The binder covered a surface of the target made up of an N-terminal strand, a nearby loop, and parts of neighboring strands and the C-terminus. The target was a DUF5666 domain-containing protein from Candidatus Thorarchaeota, possibly a single domain of it, and the binder was a 123-residue nanobody. All structures and binding outcomes described here were predicted computationally, and none was measured.

Target sequence: MSKKIVAGEIVASQTAKLPSSDKEYGFITVQTPEKNNVKLKVDMATNYETIERGQRVVVEYDQLGGTDILSAKKITKE

Starting nanobody: QVQLVESGGGLAQAGGSLRLSCAASGRTSSISVMAWFRQPPGKEREFVAAGFWSVGRTYYADSVKGRFTISRDNAKNTVYLQMNSLKPEDTAVYYCAAGGPYLTEDSNEYDYWGQGTQVTVSS

This is the structural model for those sequences.
């Protein structure tokens, strides 16, 4: 399989914390310098350095099987 | 529409160097990723290198890491592949590809392709 990678700025972050966890889950939107927006699911399996709006990131992701949902696997600061 | 034109291919000796160029023209504002693929004789097209157009992140196939370098010249809308320490196994038609918004090794995911430039490396 091929991994997919997108780079840009987090322009939206719609996440919440579980009561018993420091991890957040939900969705972020990453905007490339060329103004393409990519909406990415963040879940308990996502390894992230930041999901804060305004941060510039590189996101490794794949498509969640049988859906149009793109699931972030690793989010690192640029 | 985007047009990609490769140049710089040719014959090299093992251990030598070549630099490939890929000039982009047309509506390039939507391109996020530029990539190089190659097709060795009798084999399927394979990923070589890719980089983001506006971000300084680059990715390489294991077979070329440390020998090949992808770079860009924004003023010329041109991407380069510097190929050092060439081996006979590097003999292939090299293709420039472009697309976005994501970088991938899957050639089917790129929208625009150049015509290819032949690189031949002899012993």
């Amino acid at each position: 399989m091929s991994k997919k990678i997108v780079a840009g700025e987090i322009v939206a972050s719609q996440t919440a914390k579980l009561p018993s966890s420091d991890k957040e889950y939900g969705f972020i939107t990453v905007q490339t310098p060329e103004k393409n927006n990519v909406k990415l699911k963040v879940d308990m399996a996502t390894n992230y350095e930041t999901i804060e709006r305004g941060q510039r990131v590189v996101v490794e992701y794949d498509q969640l099987g049988g859906t149009d949902i793109l699931s972030a696997k690793k989010i690192t600061k640029e | 529409q985007v047009q990609l034109v490769e140049s710089g291919g040719g014959l090299a000796q093992a251990g030598g160097s070549l630099r490939l160029s890929c000039a982009a023209s047309g509506r390039t504002s939507s391109i996020s990723v530029m990539a190089w693929f190659r097709q060795p004789p009798g084999k399927e097209r394979e990923f070589v290198a890719a980089g983001f157009w506006s971000v300084g992140r680059t990715y390489y196939a294991d077979s070329v890491k440390g020998r090949f370098t992808i770079s860009r010249d924004n003023a010329k809308n041109t991407v380069y592949l510097q190929m050092n320490s060439l081996k006979p196994e590097d003999t292939a038609v090299y293709y420039c590809a472009a697309g976005g918004p994501y970088l991938t090794e899957d050639s089917n995911e790129y929208d625009y392709w150049g015509q290819g430039t032949q690189v031949t490396v002899s012993s």

Residues were numbered sequentially along each chain, not by an antibody scheme. At the start, the nanobody's CDR2 and CDR3 loops shared the target strand K4 to A7, while CDR1 and CDR2 met the target loop at P33 and E34. Each mutant was built on the running best and compared with it, and all mutations were in the binder.

## Mutant 1: S32A+W53R

In CDR1, S32 hydrogen-bonded to target E34, which W53 in CDR2 only grazed. There was reason to expect that S32A+W53R made binding stronger, and it became the running best. A32 rested against E34, while R53 found no stable partner. The serine's hydrogen bond was evidently dispensable, but the contacts did not explain the gain, and neither mutation could be credited alone.

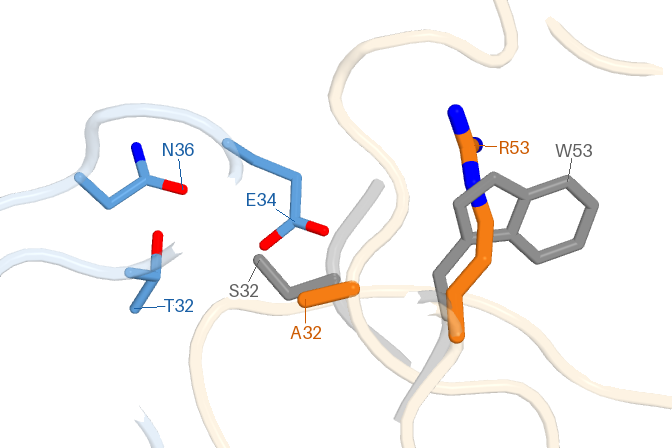
S32A+W53R is shown near target T32, E34 and N36, with old side chains in gray, new ones in orange and target residues in blue. Each close-up shows one of several predicted models, with close polar atoms joined by dashes; the text follows the consensus of the predictions, so the two can differ.

## Mutant 2: Y59D+P101G

Y59 in CDR2 lay against target I5, and P101 in CDR3 against target N36. With Y59D+P101G, predicted binding was far poorer, and the pair was discarded. D59 formed a salt bridge with target K3, and G101 only brushed target V6 and T32. Binder R57 gained contact with I5 but lost its hydrogen bond to the target K77 backbone. An exposed salt bridge probably could not repay the lost packing, and glycine may have loosened CDR3.

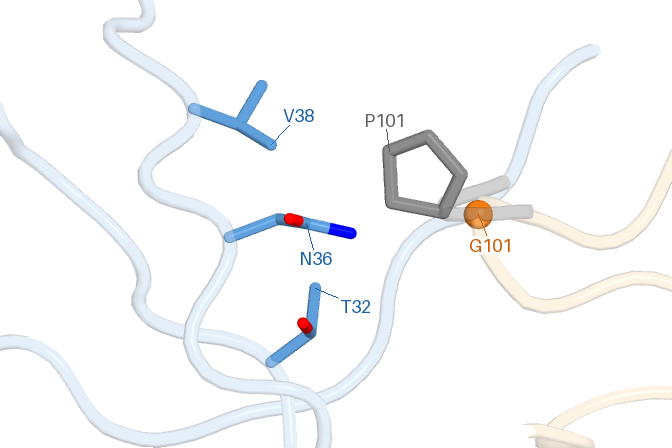
P101G is shown with target T32, N36 and V38.

## Mutant 3: S30K

S30 in CDR1 made only glancing contact with target E34. The S30K variant's predicted binding paralleled the running best, and the mutation was not kept. K30 hydrogen-bonded to the E34 backbone, but such a bond at the rim may do little more than replace one to water.

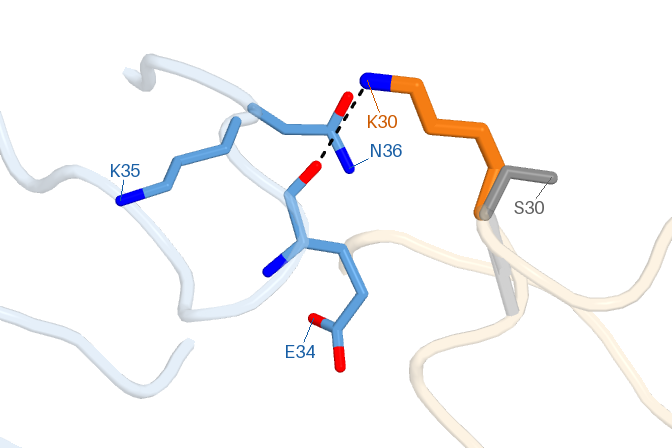
S30K is shown with target E34, K35 and N36.

## Mutant 4: T104S

T104 in CDR3 lightly touched target S2, K3 and K4. The prediction for T104S was that binding went down, so threonine stayed. S104 brushed only K3. Elsewhere, binder R57 gained a hydrogen bond to target T76, and binder A32 lost contact with target E34. Threonine's branched side chain may have helped hold CDR3 in shape beside the target strand.

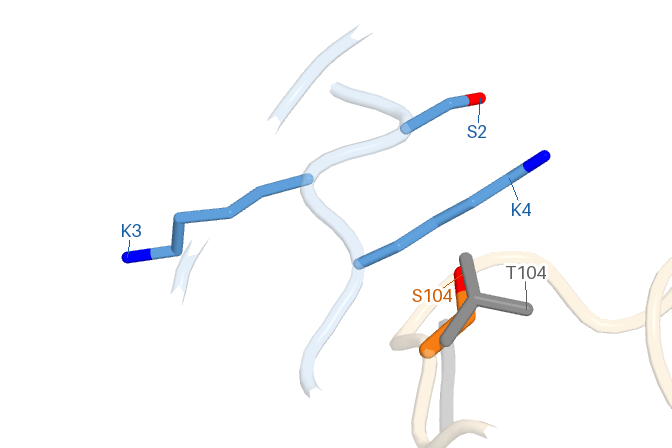
T104S is shown with target S2, K3 and K4.

## Mutant 5: F52W

F52 in CDR2 sat against target I5, V6 and A7, a nonpolar stretch of strand. The F52W form was predicted to grip the target less tightly and was dropped. W52 touched the same residues, so the larger ring reached nothing new and probably fitted the space less well.

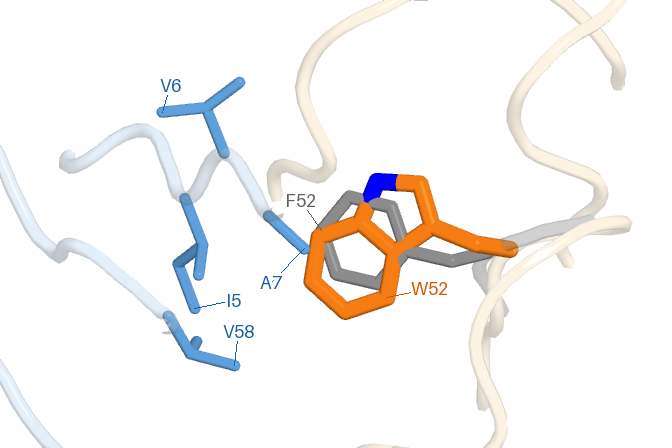
F52W is shown with target I5, V6, A7 and V58.

## Mutant 6: P101L+L103I

In CDR3, P101 contacted target N36, while L103 lay against target I5 and shared a backbone hydrogen bond with it. P101L+L103I was expected to make binding stronger, and it became the running best.

L101 kept the N36 contact and also reached target V38, while I103 preserved both interactions with I5. Binder R57 gained a hydrogen bond to target T76, although that bond had also appeared in mutant 4, which fared worse. Leucine plausibly added nonpolar burial, and isoleucine favors the extended backbone used in strand pairing, but their contributions were not separated.

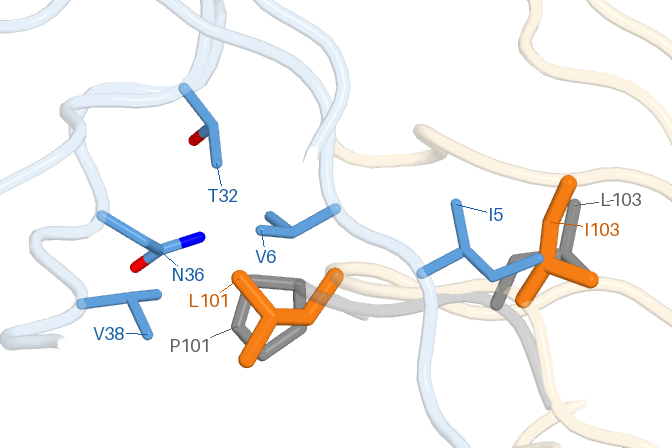
P101L+L103I is shown with target I5, V6, T32, N36 and V38.

## Mutant 7: I31K

I31 in CDR1 only skimmed target E34. With I31K, binding was likely to be poorer, and the mutation was rejected. K31 made no lasting contact with the target, despite the acidic residue nearby. So small a change in contacts left the decline unexplained, though isoleucine may have supported the shape of CDR1.

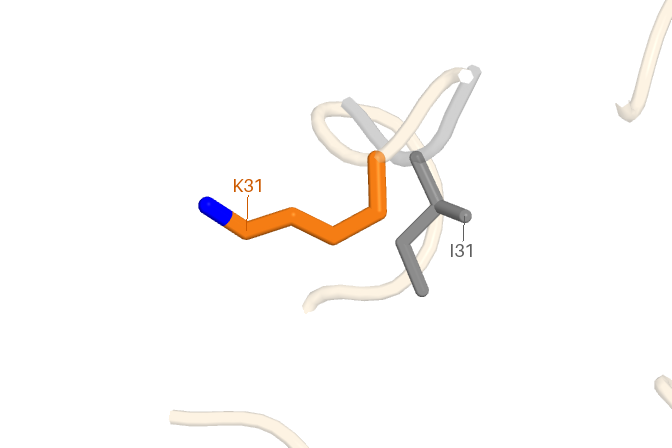
I31K is shown, with no target residue close enough to be drawn.

## Mutant 8: F52M

F52M placed a flexible nonpolar chain where the phenyl ring covered target I5, V6 and A7. In the prediction, this variant underperformed the running best by a wide margin and was discarded. It could not be placed reliably on the target. Together with F52W, this suggested that the site needed the size and flat shape of phenylalanine as well as its hydrophobicity.

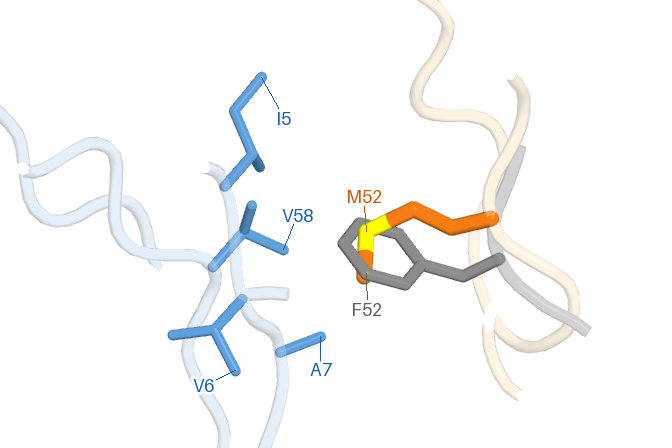
F52M is shown with target I5, V6, A7 and V58.

## Mutant 9: S54R

S54 in CDR2 rested against target P33, and its starting hydrogen bond to target E34 was by then absent. The computed call for S54R was that binding went up, making it the running best.

R54 lay along both P33 and E34 and formed a salt bridge with E34. Binder G100 also gained a backbone hydrogen bond to target N36. Arginine probably suited this loop because its long stem could cover the proline while its charged tip paired with the glutamate.

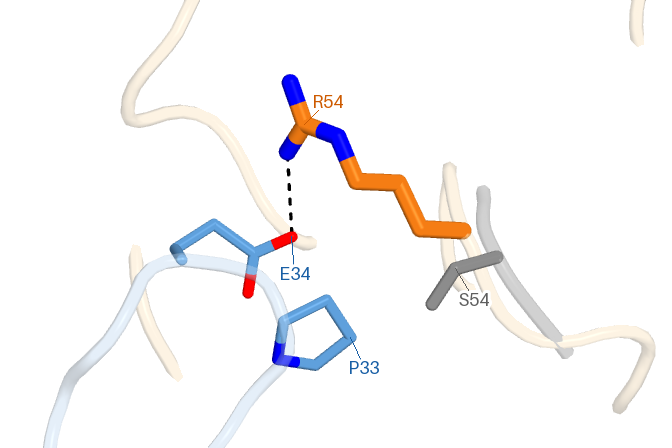
S54R is shown with target P33 and E34.

## Mutant 10: F52Y+Y102F

F52 covered target I5, V6 and A7, and Y102 in CDR3 leaned against target K4. The F52Y+Y102F form was predicted to grip the target far less tightly and was not kept. No dependable binding arrangement emerged. A hydroxyl at position 52 may have been hard to accommodate against the nonpolar strand, but removing the one at 102 could also have mattered.

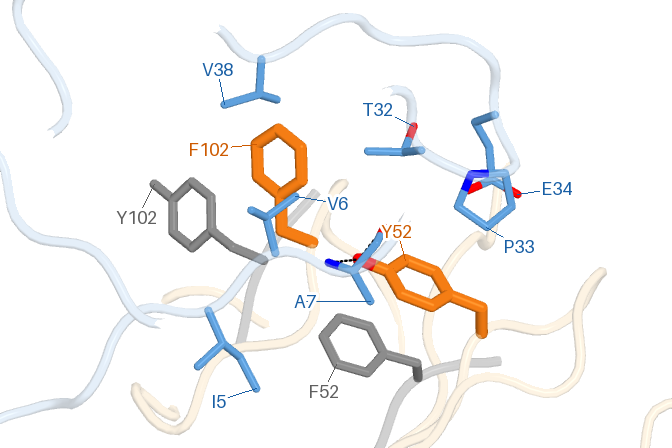
F52Y+Y102F is shown with target I5, V6, A7, T32, P33, E34 and V38.

## Mutant 11: G100L+S107A

In CDR3, the G100 backbone hydrogen-bonded to target N36, while S107 had no regular target contact. There was reason to expect that G100L+S107A left binding neither stronger nor weaker, and the running best stood. L100 lost the hydrogen bond and merely grazed N36, A107 stayed clear of the target, and binder L101 gained contact with target V6. The lost bond was perhaps minor, or offset by the new packing.

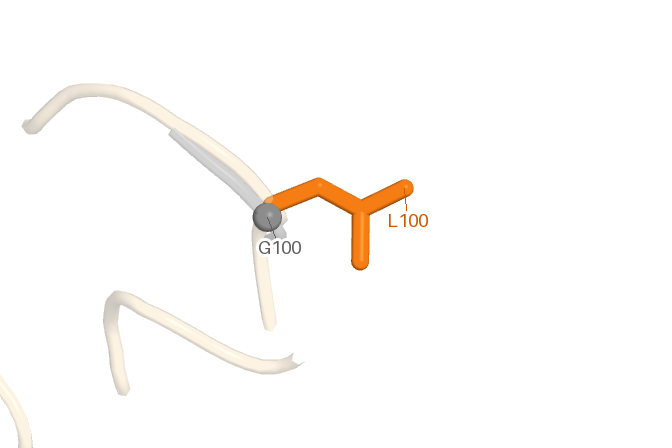
G100L is shown, with no target residue near enough to be drawn.

## Mutant 12: Y59W+I103R

Y59 lay against target I5, and I103 paired with the backbone of the same residue. With Y59W+I103R, binding was likely to be much poorer, and the pair was rejected. The position of the binder became uncertain. Tryptophan may have crowded I5, or arginine may have been repelled by target K3 and K4 and disturbed the backbone pairing.

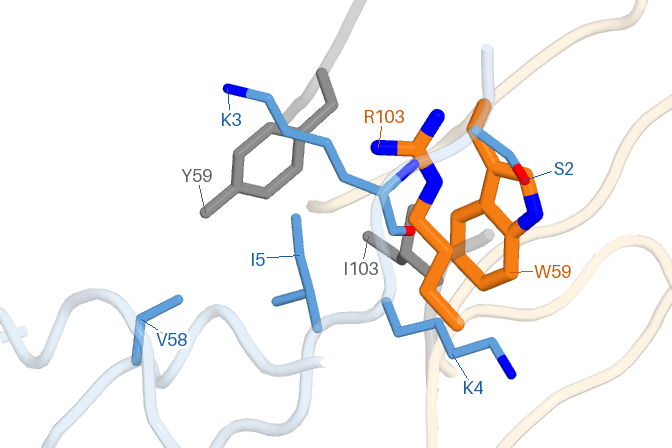
Y59W+I103R is shown with target S2, K3, K4, I5 and V58.

## Mutant 13: F52Y+Y59S

F52 and Y59 both contacted target I5, with F52 extending over V6 and A7. The F52Y+Y59S variant's predicted binding fell far short of the running best, and it was set aside. No trustworthy model of the complex was obtained. Adding a hydroxyl at 52 and removing the ring at 59 probably degraded the nonpolar cover over I5, although their shares were unknown.

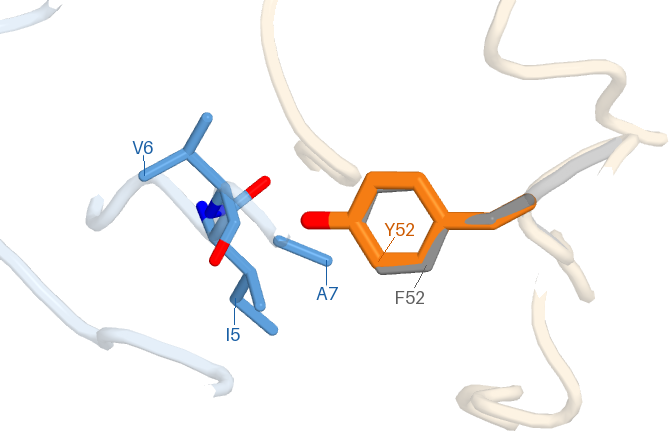
F52Y is shown with target I5, V6 and A7, with the variant laid onto the earlier design's pose.

## Mutant 14: G99A+S107A

Neither G99 nor S107 in CDR3 made consistent contact with the target. The prediction for G99A+S107A was that binding stayed flat, and the pair was not carried forward. Both alanines remained off the interface, where the loop apparently tolerated these small changes.

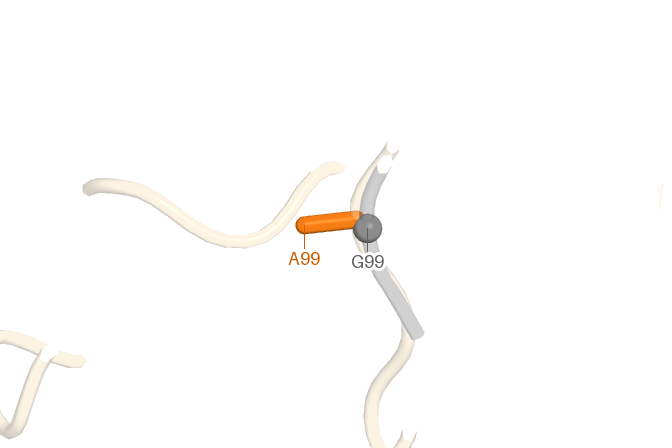
G99A is shown, with no target residue close enough to appear.

## Mutant 15: R57M+Y59R

R57 in CDR2 lay against target V58 and hydrogen-bonded to target T76 and the K77 backbone, while Y59 contacted target I5. The R57M+Y59R form was modelled as gripping the target less tightly and was dropped. M57 touched I5 and V58, and R59 still reached I5, but the hydrogen bonds were gone. Methionine cannot replace arginine's donor groups, which may explain the decline, though losing the ring at 59 could have contributed.

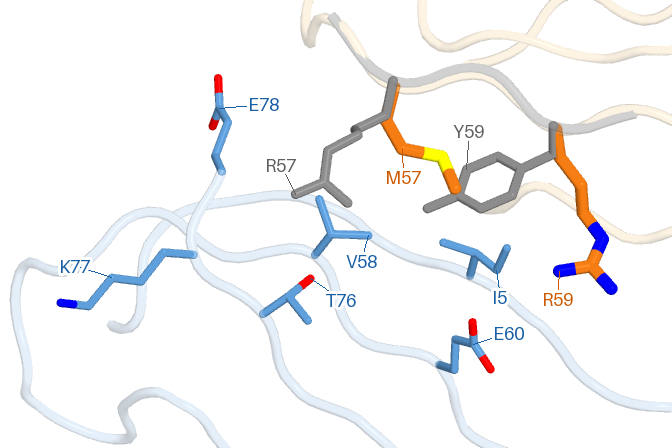
R57M+Y59R is shown with target I5, V58, E60, T76, K77 and E78.

## Mutant 16: S30I

S30I put a nonpolar branch where serine had just brushed target E34. Binding was expected to be neither stronger nor weaker, so serine was retained. I30 had no persistent target contact. With S30K also neutral, this position appeared to contribute little.

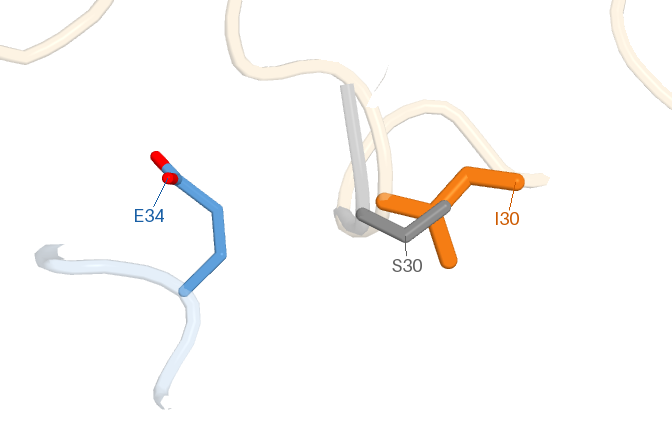
S30I is shown with target E34.

## Mutant 17: T104E

T104E introduced a negative charge where threonine lightly touched target S2, K3 and K4. Predicted binding was poorer, and the mutation was not kept. E104 did form a salt bridge with K4, but this was apparently insufficient. Both serine and glutamate lack threonine's branch next to the backbone, consistent with a role for it in shaping CDR3.

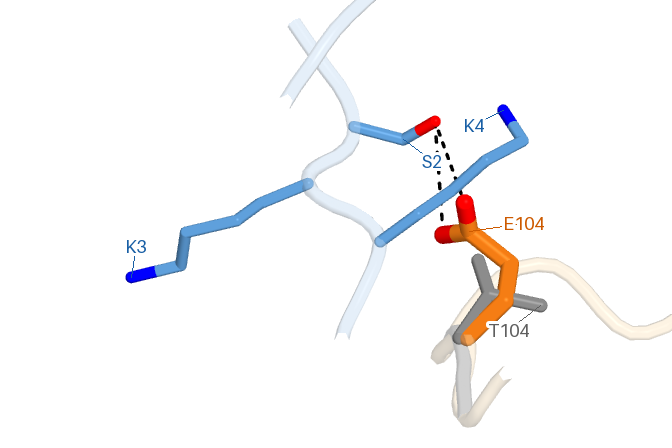
T104E is shown with target S2, K3 and K4.

## Mutant 18: F52Y+Y102S

F52 rested on target I5, V6 and A7, and Y102 on target K4. The F52Y+Y102S variant was predicted to underperform the running best severely and was discarded. Its placement on the target was unresolved. Every mutant containing F52Y had fared this way, which cast suspicion on the added hydroxyl. However, F52Y was never tested alone, and here the ring against K4 was also lost.

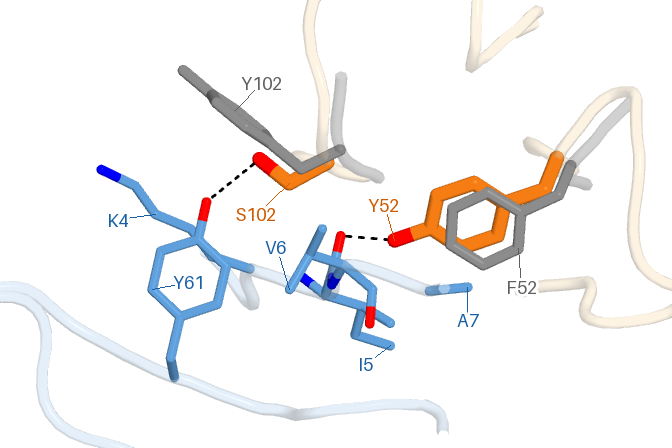
F52Y+Y102S is shown with target K4, I5, V6, A7 and Y61.

## Mutant 19: N108E+Y110W

N108 and Y110 in CDR3 had no sustained contact with the target. The computed call for N108E+Y110W was that binding was flat, and the running best was unchanged. Neither new side chain engaged the target. Neighboring binder E109 gained a salt bridge with target K4, another charge pair in this region that came without a net benefit.

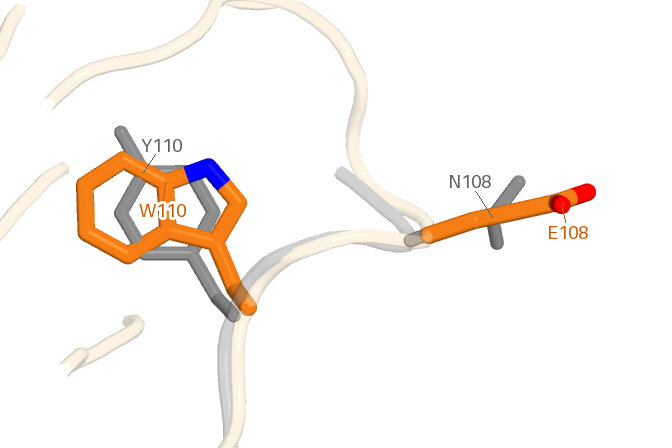
N108E+Y110W is shown, with no target residue within drawing range.

## The final design and what the target favored

The best design overall was mutant 9, which carried S32A+W53R+S54R+P101L+L103I. Its predicted binding was far better than that of the starting nanobody, and its interface was modelled with confidence.

Final nanobody: QVQLVESGGGLAQAGGSLRLSCAASGRTSSIAVMAWFRQPPGKEREFVAAGFRRVGRTYYADSVKGRFTISRDNAKNTVYLQMNSLKPEDTAVYYCAAGGLYITEDSNEYDYWGQGTQVTVSS

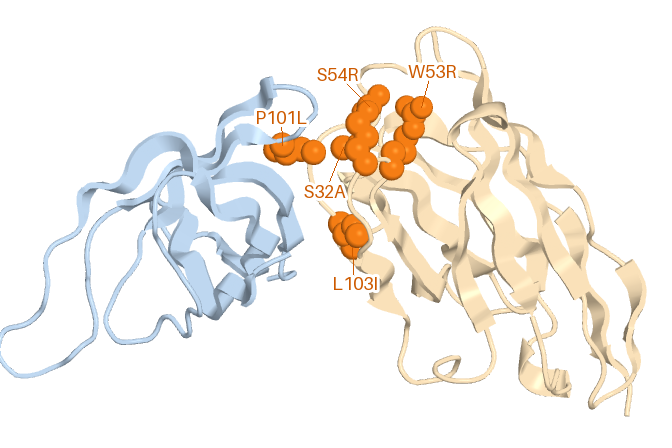
The whole final complex is shown with the target in pale blue, the binder in pale orange and the side chains that differ from the start as orange spheres.

The predictions favored close nonpolar cover of the target strand from I5 to A7. Binder F52 was central and did better than either tryptophan or methionine. Y59 lay against I5, V55 against target A7 and E78, and Y102 against target K4, while I103 paired with the I5 backbone. Every mutant that replaced Y59 or Y102 fared worse, though always with a second mutation present. Leucine at 101, introduced together with I103, extended the cover to target V38.

Around this core, the predictions favored arginines that combined packing with polar bonds. R54, the only single mutation to improve predicted binding, spanned target P33 and E34. R57 lay against target V58 and hydrogen-bonded to T76 and the K77 backbone. A small alanine at 32 sufficed beside E34, and the changes tried at binder positions 30, 99, 100, 107, 108 and 110 made little difference.

The predictions argued against replacing F52 or T104, putting lysine at 31, or combining tryptophan at 59 with arginine at 103. They also gave no support to chasing the target's N-terminal lysines with acidic residues, since no mutant that gained a salt bridge to K3 or K4 was predicted to bind better.